Designing a minibinder against a Verrucomicrobiota histidine kinase

This site asks a binder to cover hydrophobic side chains while accommodating the charged residues and exposed backbone around them, on a surface formed mainly by helices and loops. The target is a histidine kinase from a Verrucomicrobiota bacterium, possibly just one domain of it. All structures and binding changes described here are computed predictions, and none has been measured.

Target sequence: MVRPGTLGQRILVVDDEPLVCDSVRRMLAQDGHQVETAGSGKAGLDLFGKAKFDLIILDYEMPGMNGDALAAAIKTLDPLQPIVMIAANPEALASSGNPLVGVDLVISKPFDFQELRAAVSRLVRQ

Starting binder, 80 residues: MREELKEKFKDELEKLGGYEEEALDLLEEIKEKLPEITDAQIKFYIQAFRFLLKEEGMSVEEARKLLLKYADEYKEKKAQ

Here is the predicted structure of the unmutated complex.
Amino acid sequence: MVRPGTLGQRILVVDDEPLVCDSVRRMLAQDGHQVETAGSGKAGLDLFGKAKFDLIILDYEMPGMNGDALAAAIKTLDPLQPIVMIAANPEALASSGNPLVGVDLVISKPFDFQELRAAVSRLVRQ
Amino acid sequence: MREELKEKFKDELEKLGGYEEEALDLLEEIKEKLPEITDAQIKFYIQAFRFLLKEEGMSVEEARKLLLKYADEYKEKKAQ
């Protein structure tokens, strides 16, 4: 793969829905990003331990390990890791009043593909 | 079911630009596989269908097959 000056970002997407993982991967790959996906919180944490990622996109509503638990675990290991949380009910997360979620940005489901592209662009280091 | 889907997701379906009937066929099959599917999930399937057709250049048959495969995989995960 040849880049026009620099490589795209390395992004991890964690969501238990195969539709979401593959759709996001395809969309971000068109923007030149290298995207890895994980179908569970445990799989996501395993991948995080094996590679460096410029951004991690997490689904909140996952069986077993919820996205907030995963974000907290990741931020314990790397406090500066940029994280986007995707949630069906972001108001419930906001009403908790607890900043321990370890998340840099929350996007509601359903999200528009362009909304996610913009969020990625905003959070990626210049 | 078809008329309900058509009315409830009219705005999303219109954004497909001519694939509304094929999307409705797909959504009926997905709802059959995933009876508890939410409105948010349906909207995402419609957006994904549009993306596969318009930006990835897939045929309707290919896009439909792929999305139904994802619905099957998700159904299997929920059954476990």

The binder meets the target with its third and fourth helices. The third runs from the target's Glu17 and Pro110 past Phe113 to Arg26, while the fourth lies along target residues 16 to 22. Every substitution is in the binder, and each variant is compared with the parent sequence, the best design up to that point.

F44Q replaces a third-helix phenylalanine that rests against the target's Leu19, Val20, Ser23, Phe111 and Phe113. With F44Q in place, the binder is predicted to outbind the starting design, and this becomes the parent sequence. Gln44 lies against Pro110 and Phe111 and hydrogen bonds to the Phe111 backbone. Satisfying that backbone group plausibly outweighs the lost aromatic packing and the contacts that binder Ala40 and Leu52 give up.

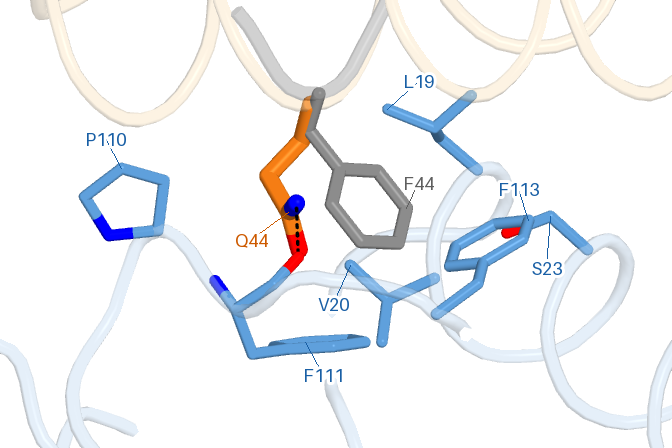
F44Q near target Leu19, Pro110, Phe111 and Phe113, with the old side chain gray, the new one orange and target residues blue. In every panel, a dashed line is a polar contact in that particular model; only those that persist from model to model count as bonds in the text.

Q41H changes a third-helix glutamine that both touches and hydrogen bonds to the target's Glu17. The variant is predicted to bind much worse. His41 keeps a hydrogen bond but loses the packing, perhaps because a rigid ring fits less well, though this hardly explains so large a drop.

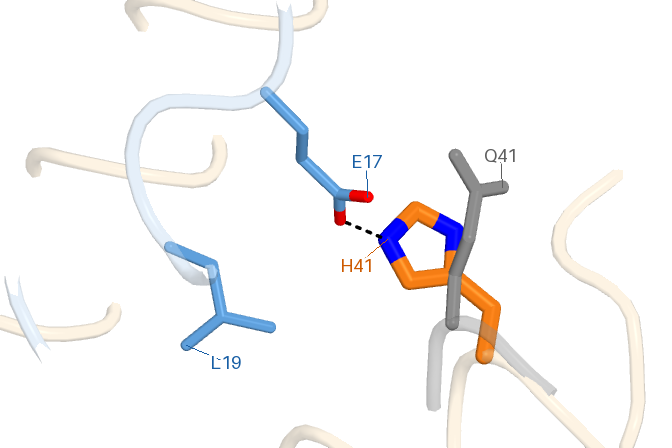
Q41H beside target Glu17 and Leu19.

Y74V shrinks a fourth-helix tyrosine that covers the target's Asp16, Glu17 and Pro18. Under Y74V, predicted affinity goes down. Val74 reaches only Pro18, and binder Lys77 loses its hydrogen bond to the target's Gly39 backbone. Valine is probably too short to cover this loop.

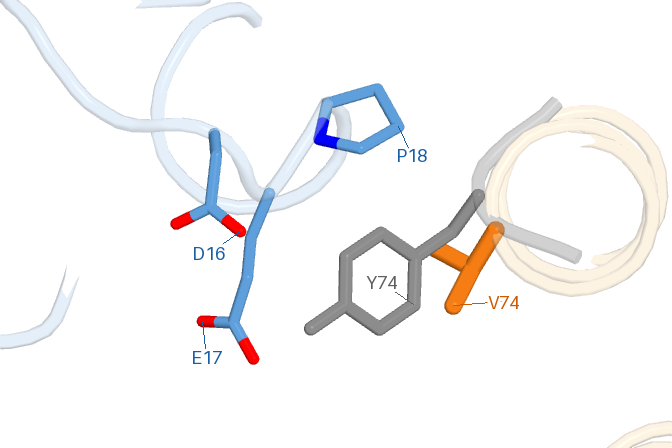
Y74V beside target Asp16, Glu17 and Pro18.

Q44L+Y74F removes polar groups from Gln44, bonded to the target's Phe111 backbone, and from Tyr74, which lies over target residues 16 to 18. Judged against the parent sequence, the pair diminishes predicted binding. Phe74 keeps the tyrosine's contacts, while Leu44 keeps the packing but cannot form the hydrogen bond. Binder Ala40 and Leu52 regain their contacts. The missing bond is the likelier cause, but neither substitution is isolated.

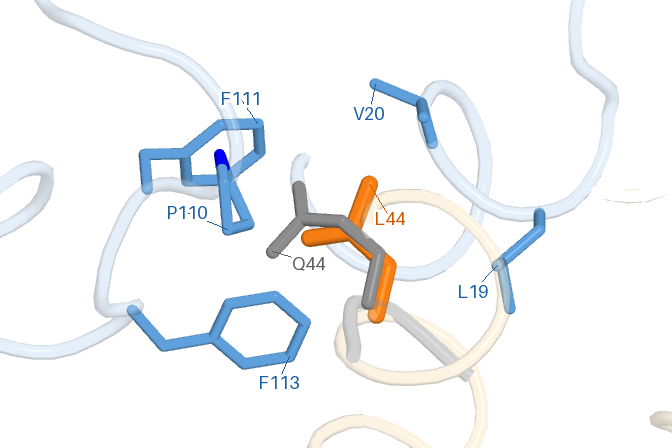
Q44L near target Leu19, Pro110 and Phe111.

Y19H+Y70D alters the binder's Tyr19, a loop residue without stable target contact, and its fourth-helix Tyr70, which touches target Pro18, Leu19 and Asp22 and hydrogen bonds to Asp22. With both in place, the binder appears to match the parent sequence in the model. His19 makes no lasting contact either. Asp70 touches the same residues but exchanges the hydrogen bond for a like charge near Asp22, and binder Gln47 leaves target Phe113. The contacts do not explain why this is tolerated.

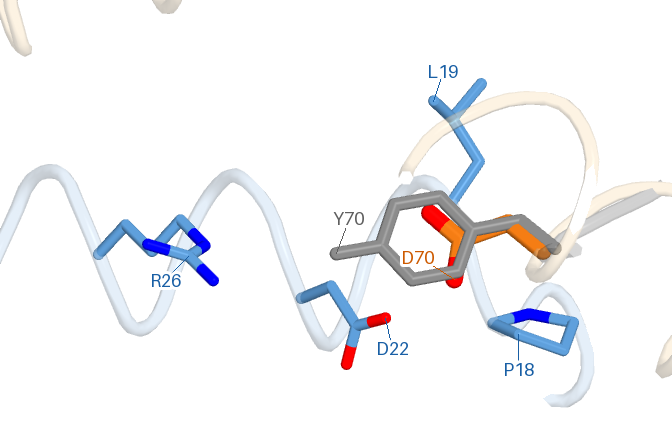
Y70D near target Pro18, Leu19 and Asp22.

E20I changes a second-helix glutamate that has no regular contact with the target. The variant is predicted to bind about equally well. Ile20 also stays clear of the interface, which probably accounts for the result.

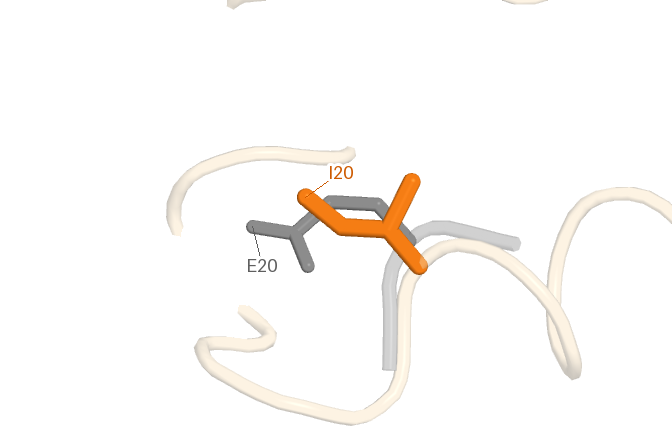
E20I, with no target residue close enough to be drawn.

A40M+K77G enlarges the third-helix Ala40, which only grazes target Pro110, and removes the fourth-helix Lys77 side chain, which hydrogen bonds to the backbone of target Asp16 and Gly39. Under this pair, computed affinity falls. Met40 reaches Ala88, Lys109 and Pro110, and binder Ala48 meets target Leu19, but Gly77 loses contact. Crowding at 40, the lost bonds or glycine's tendency to loosen a helix could each contribute.

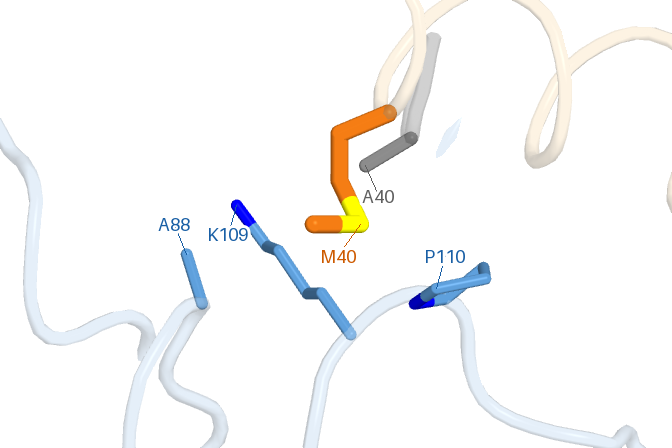
A40M near target Ala88, Lys109 and Pro110.

Q41R puts a positive charge where glutamine hydrogen bonds to the target's Glu17. Judged against the parent sequence, it weakens predicted binding. Arg41 touches Glu17 and forms a salt bridge with it, so the contacts alone do not explain the loss. The ion pair may not repay the cost of stripping water from both charges.

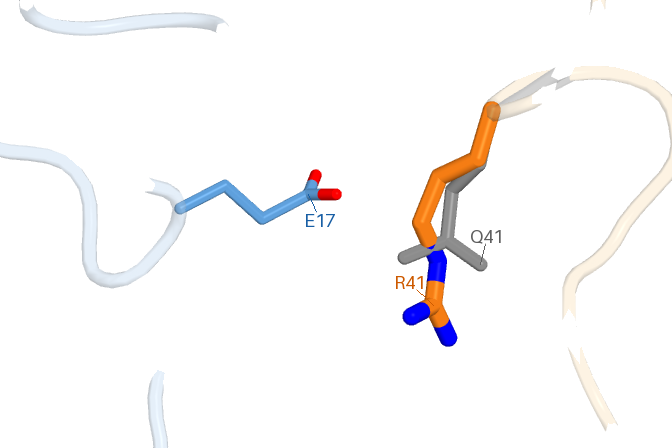
Q41R beside target Glu17.

A40W+Q44L replaces the alanine at the edge of target Pro110 and the glutamine bonded to the Phe111 backbone. With these in place, the binder is expected to underperform the parent sequence by a wide margin. Trp40 presses against Glu17, Lys109 and Pro110, while Leu44 touches only Phe111 and makes no hydrogen bond. A bulky ring beside charged residues may compound the loss of that bond, although the two effects cannot be separated.

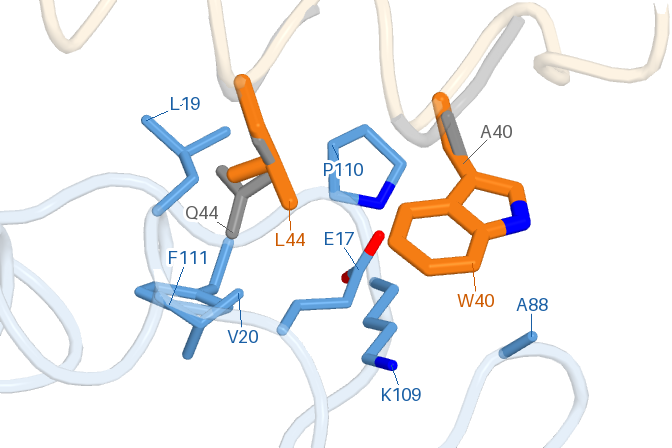
A40W+Q44L near target Glu17, Lys109, Pro110 and Phe111.

Q44D+E56Q changes Gln44, which sits against target Pro110 and Phe111, and the third-helix Glu56, which forms a salt bridge with target Arg26. The variant binds far worse, according to the prediction. Asp44 loses the glutamine's contacts and brings a negative charge close to Glu17. Gln56 still touches Arg26 and hydrogen bonds to it and Gln30, but the salt bridge is gone. Either electrostatic change could be costly.

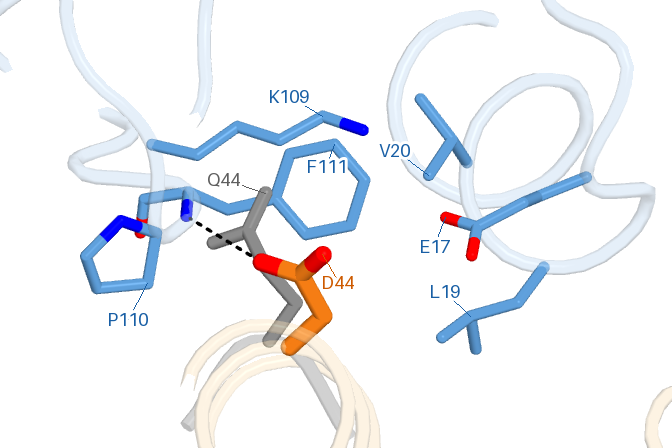
Q44D near target Glu17, Lys109, Pro110 and Phe111.

F51E replaces a third-helix ring nestled among the target's Arg26, Met27, Gln30 and Phe113. Under F51E, predicted affinity drops steeply. Glu51 touches only Met27, and binder Gln47 loses its packing against Phe113. This largely nonpolar patch probably needs a broad hydrophobic face and offers a poor setting for a carboxylate.

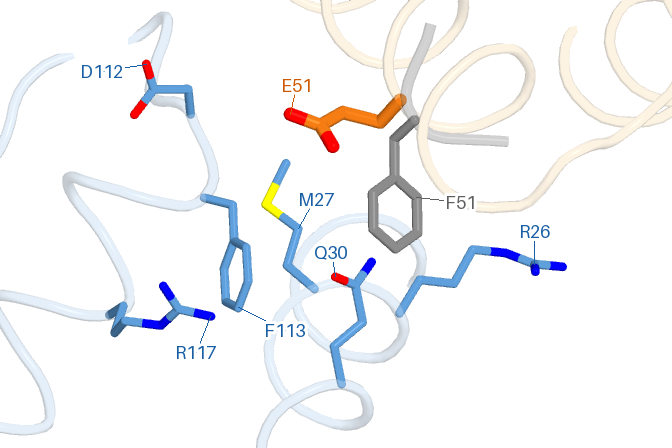
F51E among target Arg26, Met27, Gln30 and Phe113.

Q41K places lysine where glutamine lies against and hydrogen bonds to target Glu17. Relative to the parent sequence, it reduces modelled binding. Like arginine, Lys41 touches Glu17 and makes a salt bridge without benefit. Since histidine also fares poorly, glutamine's particular combination of size, flexibility and neutral polarity seems to suit this position.

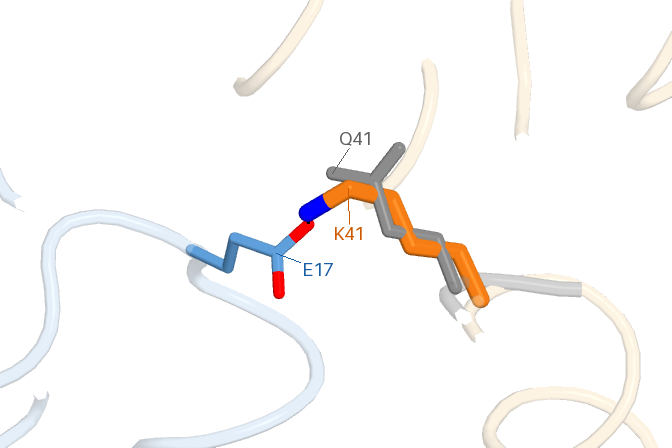
Q41K beside target Glu17.

E56K reverses the charge of the glutamate paired with target Arg26. With E56K in place, the binder is predicted to fall far short of the parent sequence. The model cannot place this variant on the target reliably, so its contacts are unknown. Replacing attraction to Arg26 with repulsion is a reasonable explanation, consistent with the poor result for the variant containing Gln56.

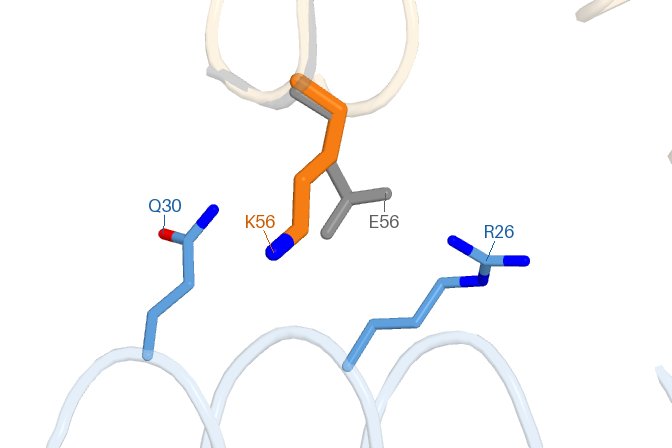
E56K near target Arg26 and Gln30, with the variant laid onto the parent's pose.

A40G removes a methyl group that scarcely meets target Pro110. The variant is expected to bind about as well as the parent sequence. Gly40 remains in marginal contact, suggesting that the alanine contributes little. Both variants with large residues here fare worse, though each carries another substitution.

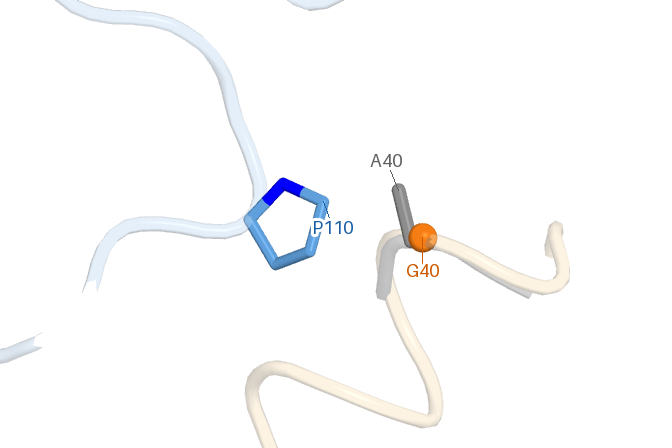
A40G beside target Pro110.

Y70N shortens the tyrosine that touches target Pro18 and Leu19 and hydrogen bonds to Asp22. Under Y70N, computed affinity holds steady. Asn70 keeps Pro18 and Leu19 but lets go of Asp22. Elsewhere, binder Leu66 meets target Arg26 and binder Gln47 leaves target Phe113. The bond to Asp22 appears dispensable.

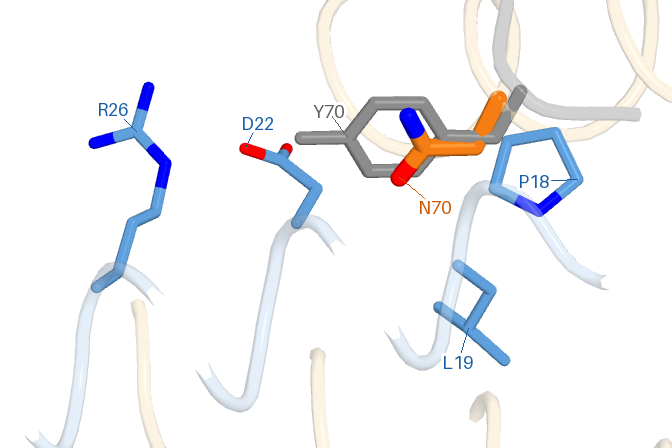
Y70N near target Pro18, Leu19 and Asp22.

Y70K puts a positive side chain in place of that same tyrosine beside target Asp22. Judged against the parent sequence, it leaves predicted binding about the same. Lys70 lies against Pro18, Leu19 and Asp22 without forming a salt bridge. Acidic, neutral and basic replacements all preserve contact with Pro18 and Leu19, which may be all this position needs.

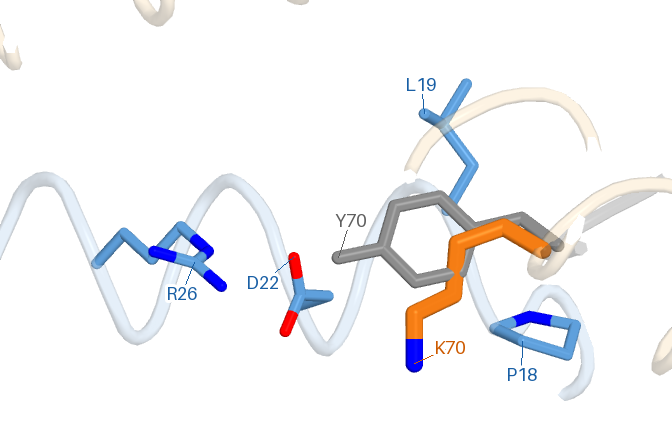
Y70K near target Pro18, Leu19 and Asp22.

Q44K replaces the amide bonded to the target's Phe111 backbone with an amine. With Q44K in place, the modelled binder underperforms the parent sequence. Lys44 forms a salt bridge with Glu17 and touches Val20 and Phe113, but sits near the like-charged Lys109. Binder Phe51 loses target Phe113, while binder Leu52 regains target Arg26. Of the residues tried at 44, only glutamine bonds to the Phe111 backbone, which probably explains its advantage.

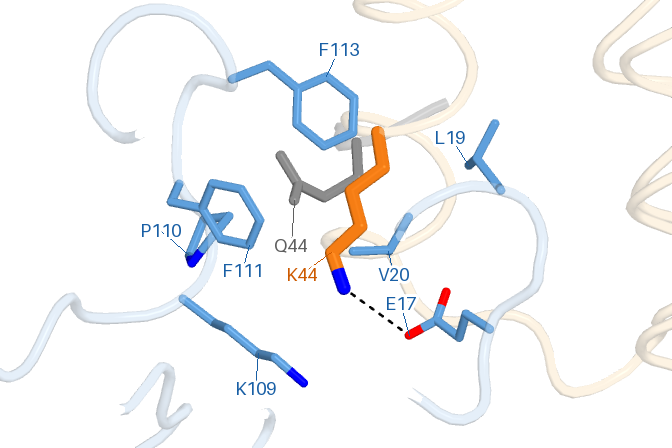
Q44K near target Glu17, Val20, Lys109, Phe111 and Phe113.

K77Y replaces the lysine that hydrogen bonds to the backbone of target Asp16 and Gly39. The variant is predicted to bind about equally well. Tyr77 gives up those bonds and rests against Asp16 and Pro63. Packing may compensate for them, or this position may simply contribute little.

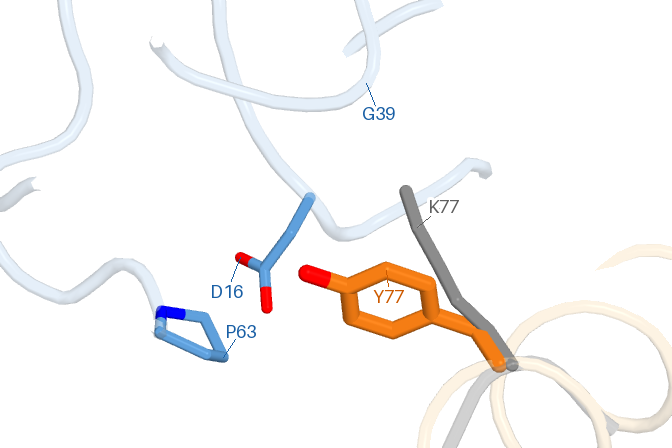
K77Y near target Asp16, Gly39 and Pro63.

Q47N+E55N changes two third-helix residues. Gln47 hydrogen bonds to the backbone of target Phe111 and Phe113 and touches Asp112 and Phe113, while Glu55 forms a salt bridge with target Arg117. Under this pair, predicted affinity goes up, and the variant becomes the parent sequence. Asn47 keeps only the Phe111 backbone bond, Asn55 just brushes Gln30 and Phe113, and binder Leu52 returns to target Arg26. Shorter side chains may let the helix settle more closely, but the contacts do not clearly explain the gain, and neither substitution can be credited alone.

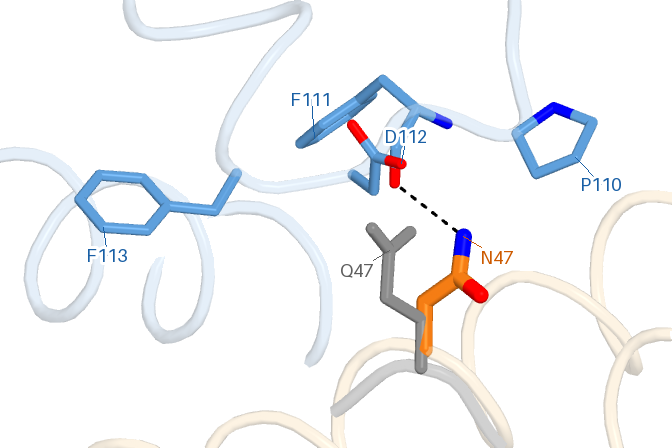
Q47N near target Pro110, Phe111, Asp112 and Phe113.

The best design overall carries F44Q+Q47N+E55N. It is predicted to bind far better than the starting design, and its interface is modelled with confidence.

Final sequence: MREELKEKFKDELEKLGGYEEEALDLLEEIKEKLPEITDAQIKQYINAFRFLLKNEGMSVEEARKLLLKYADEYKEKKAQ

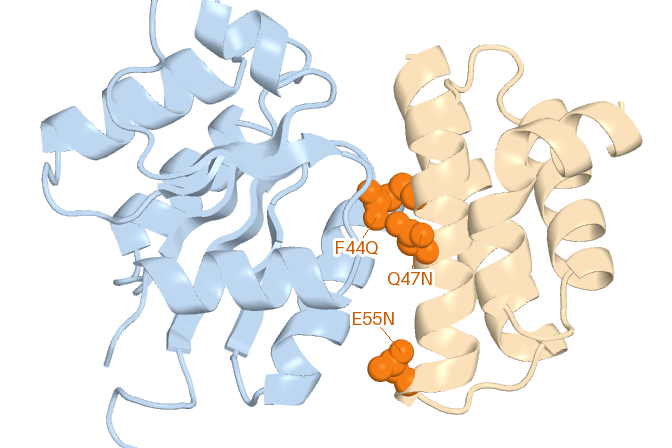
The final complex, with the target pale blue, the binder pale orange and side chains that differ from the start shown as orange spheres.

For this target, the predictions favor a third helix that combines neutral amides with a hydrophobic anchor and an acidic side chain. On the binder, that means Gln41 against target Glu17, Gln44 and Asn47 bonded to the target's Phe111 backbone, Phe51 against target Met27 and Phe113, and Glu56 paired with target Arg26. Asn47 is supported only together with Asn55. On the fourth helix, they favor a large ring at 74, preferably the original tyrosine, covering target residues 16 to 18. Binder position 70 accepts varied chemistry, 77 accepts lysine or tyrosine, and the substitutions tried at 19 and 20 make little apparent difference.

The predictions argue most strongly against an acid at 51, a positive charge at 56 and histidine at 41. They also disfavor valine at 74 and basic residues at 41 or 44, despite the salt bridges these make to target Glu17. On the weaker evidence of paired substitutions, they discourage bulk at 40, leucine or aspartate at 44, glutamine at 56 and glycine at 77.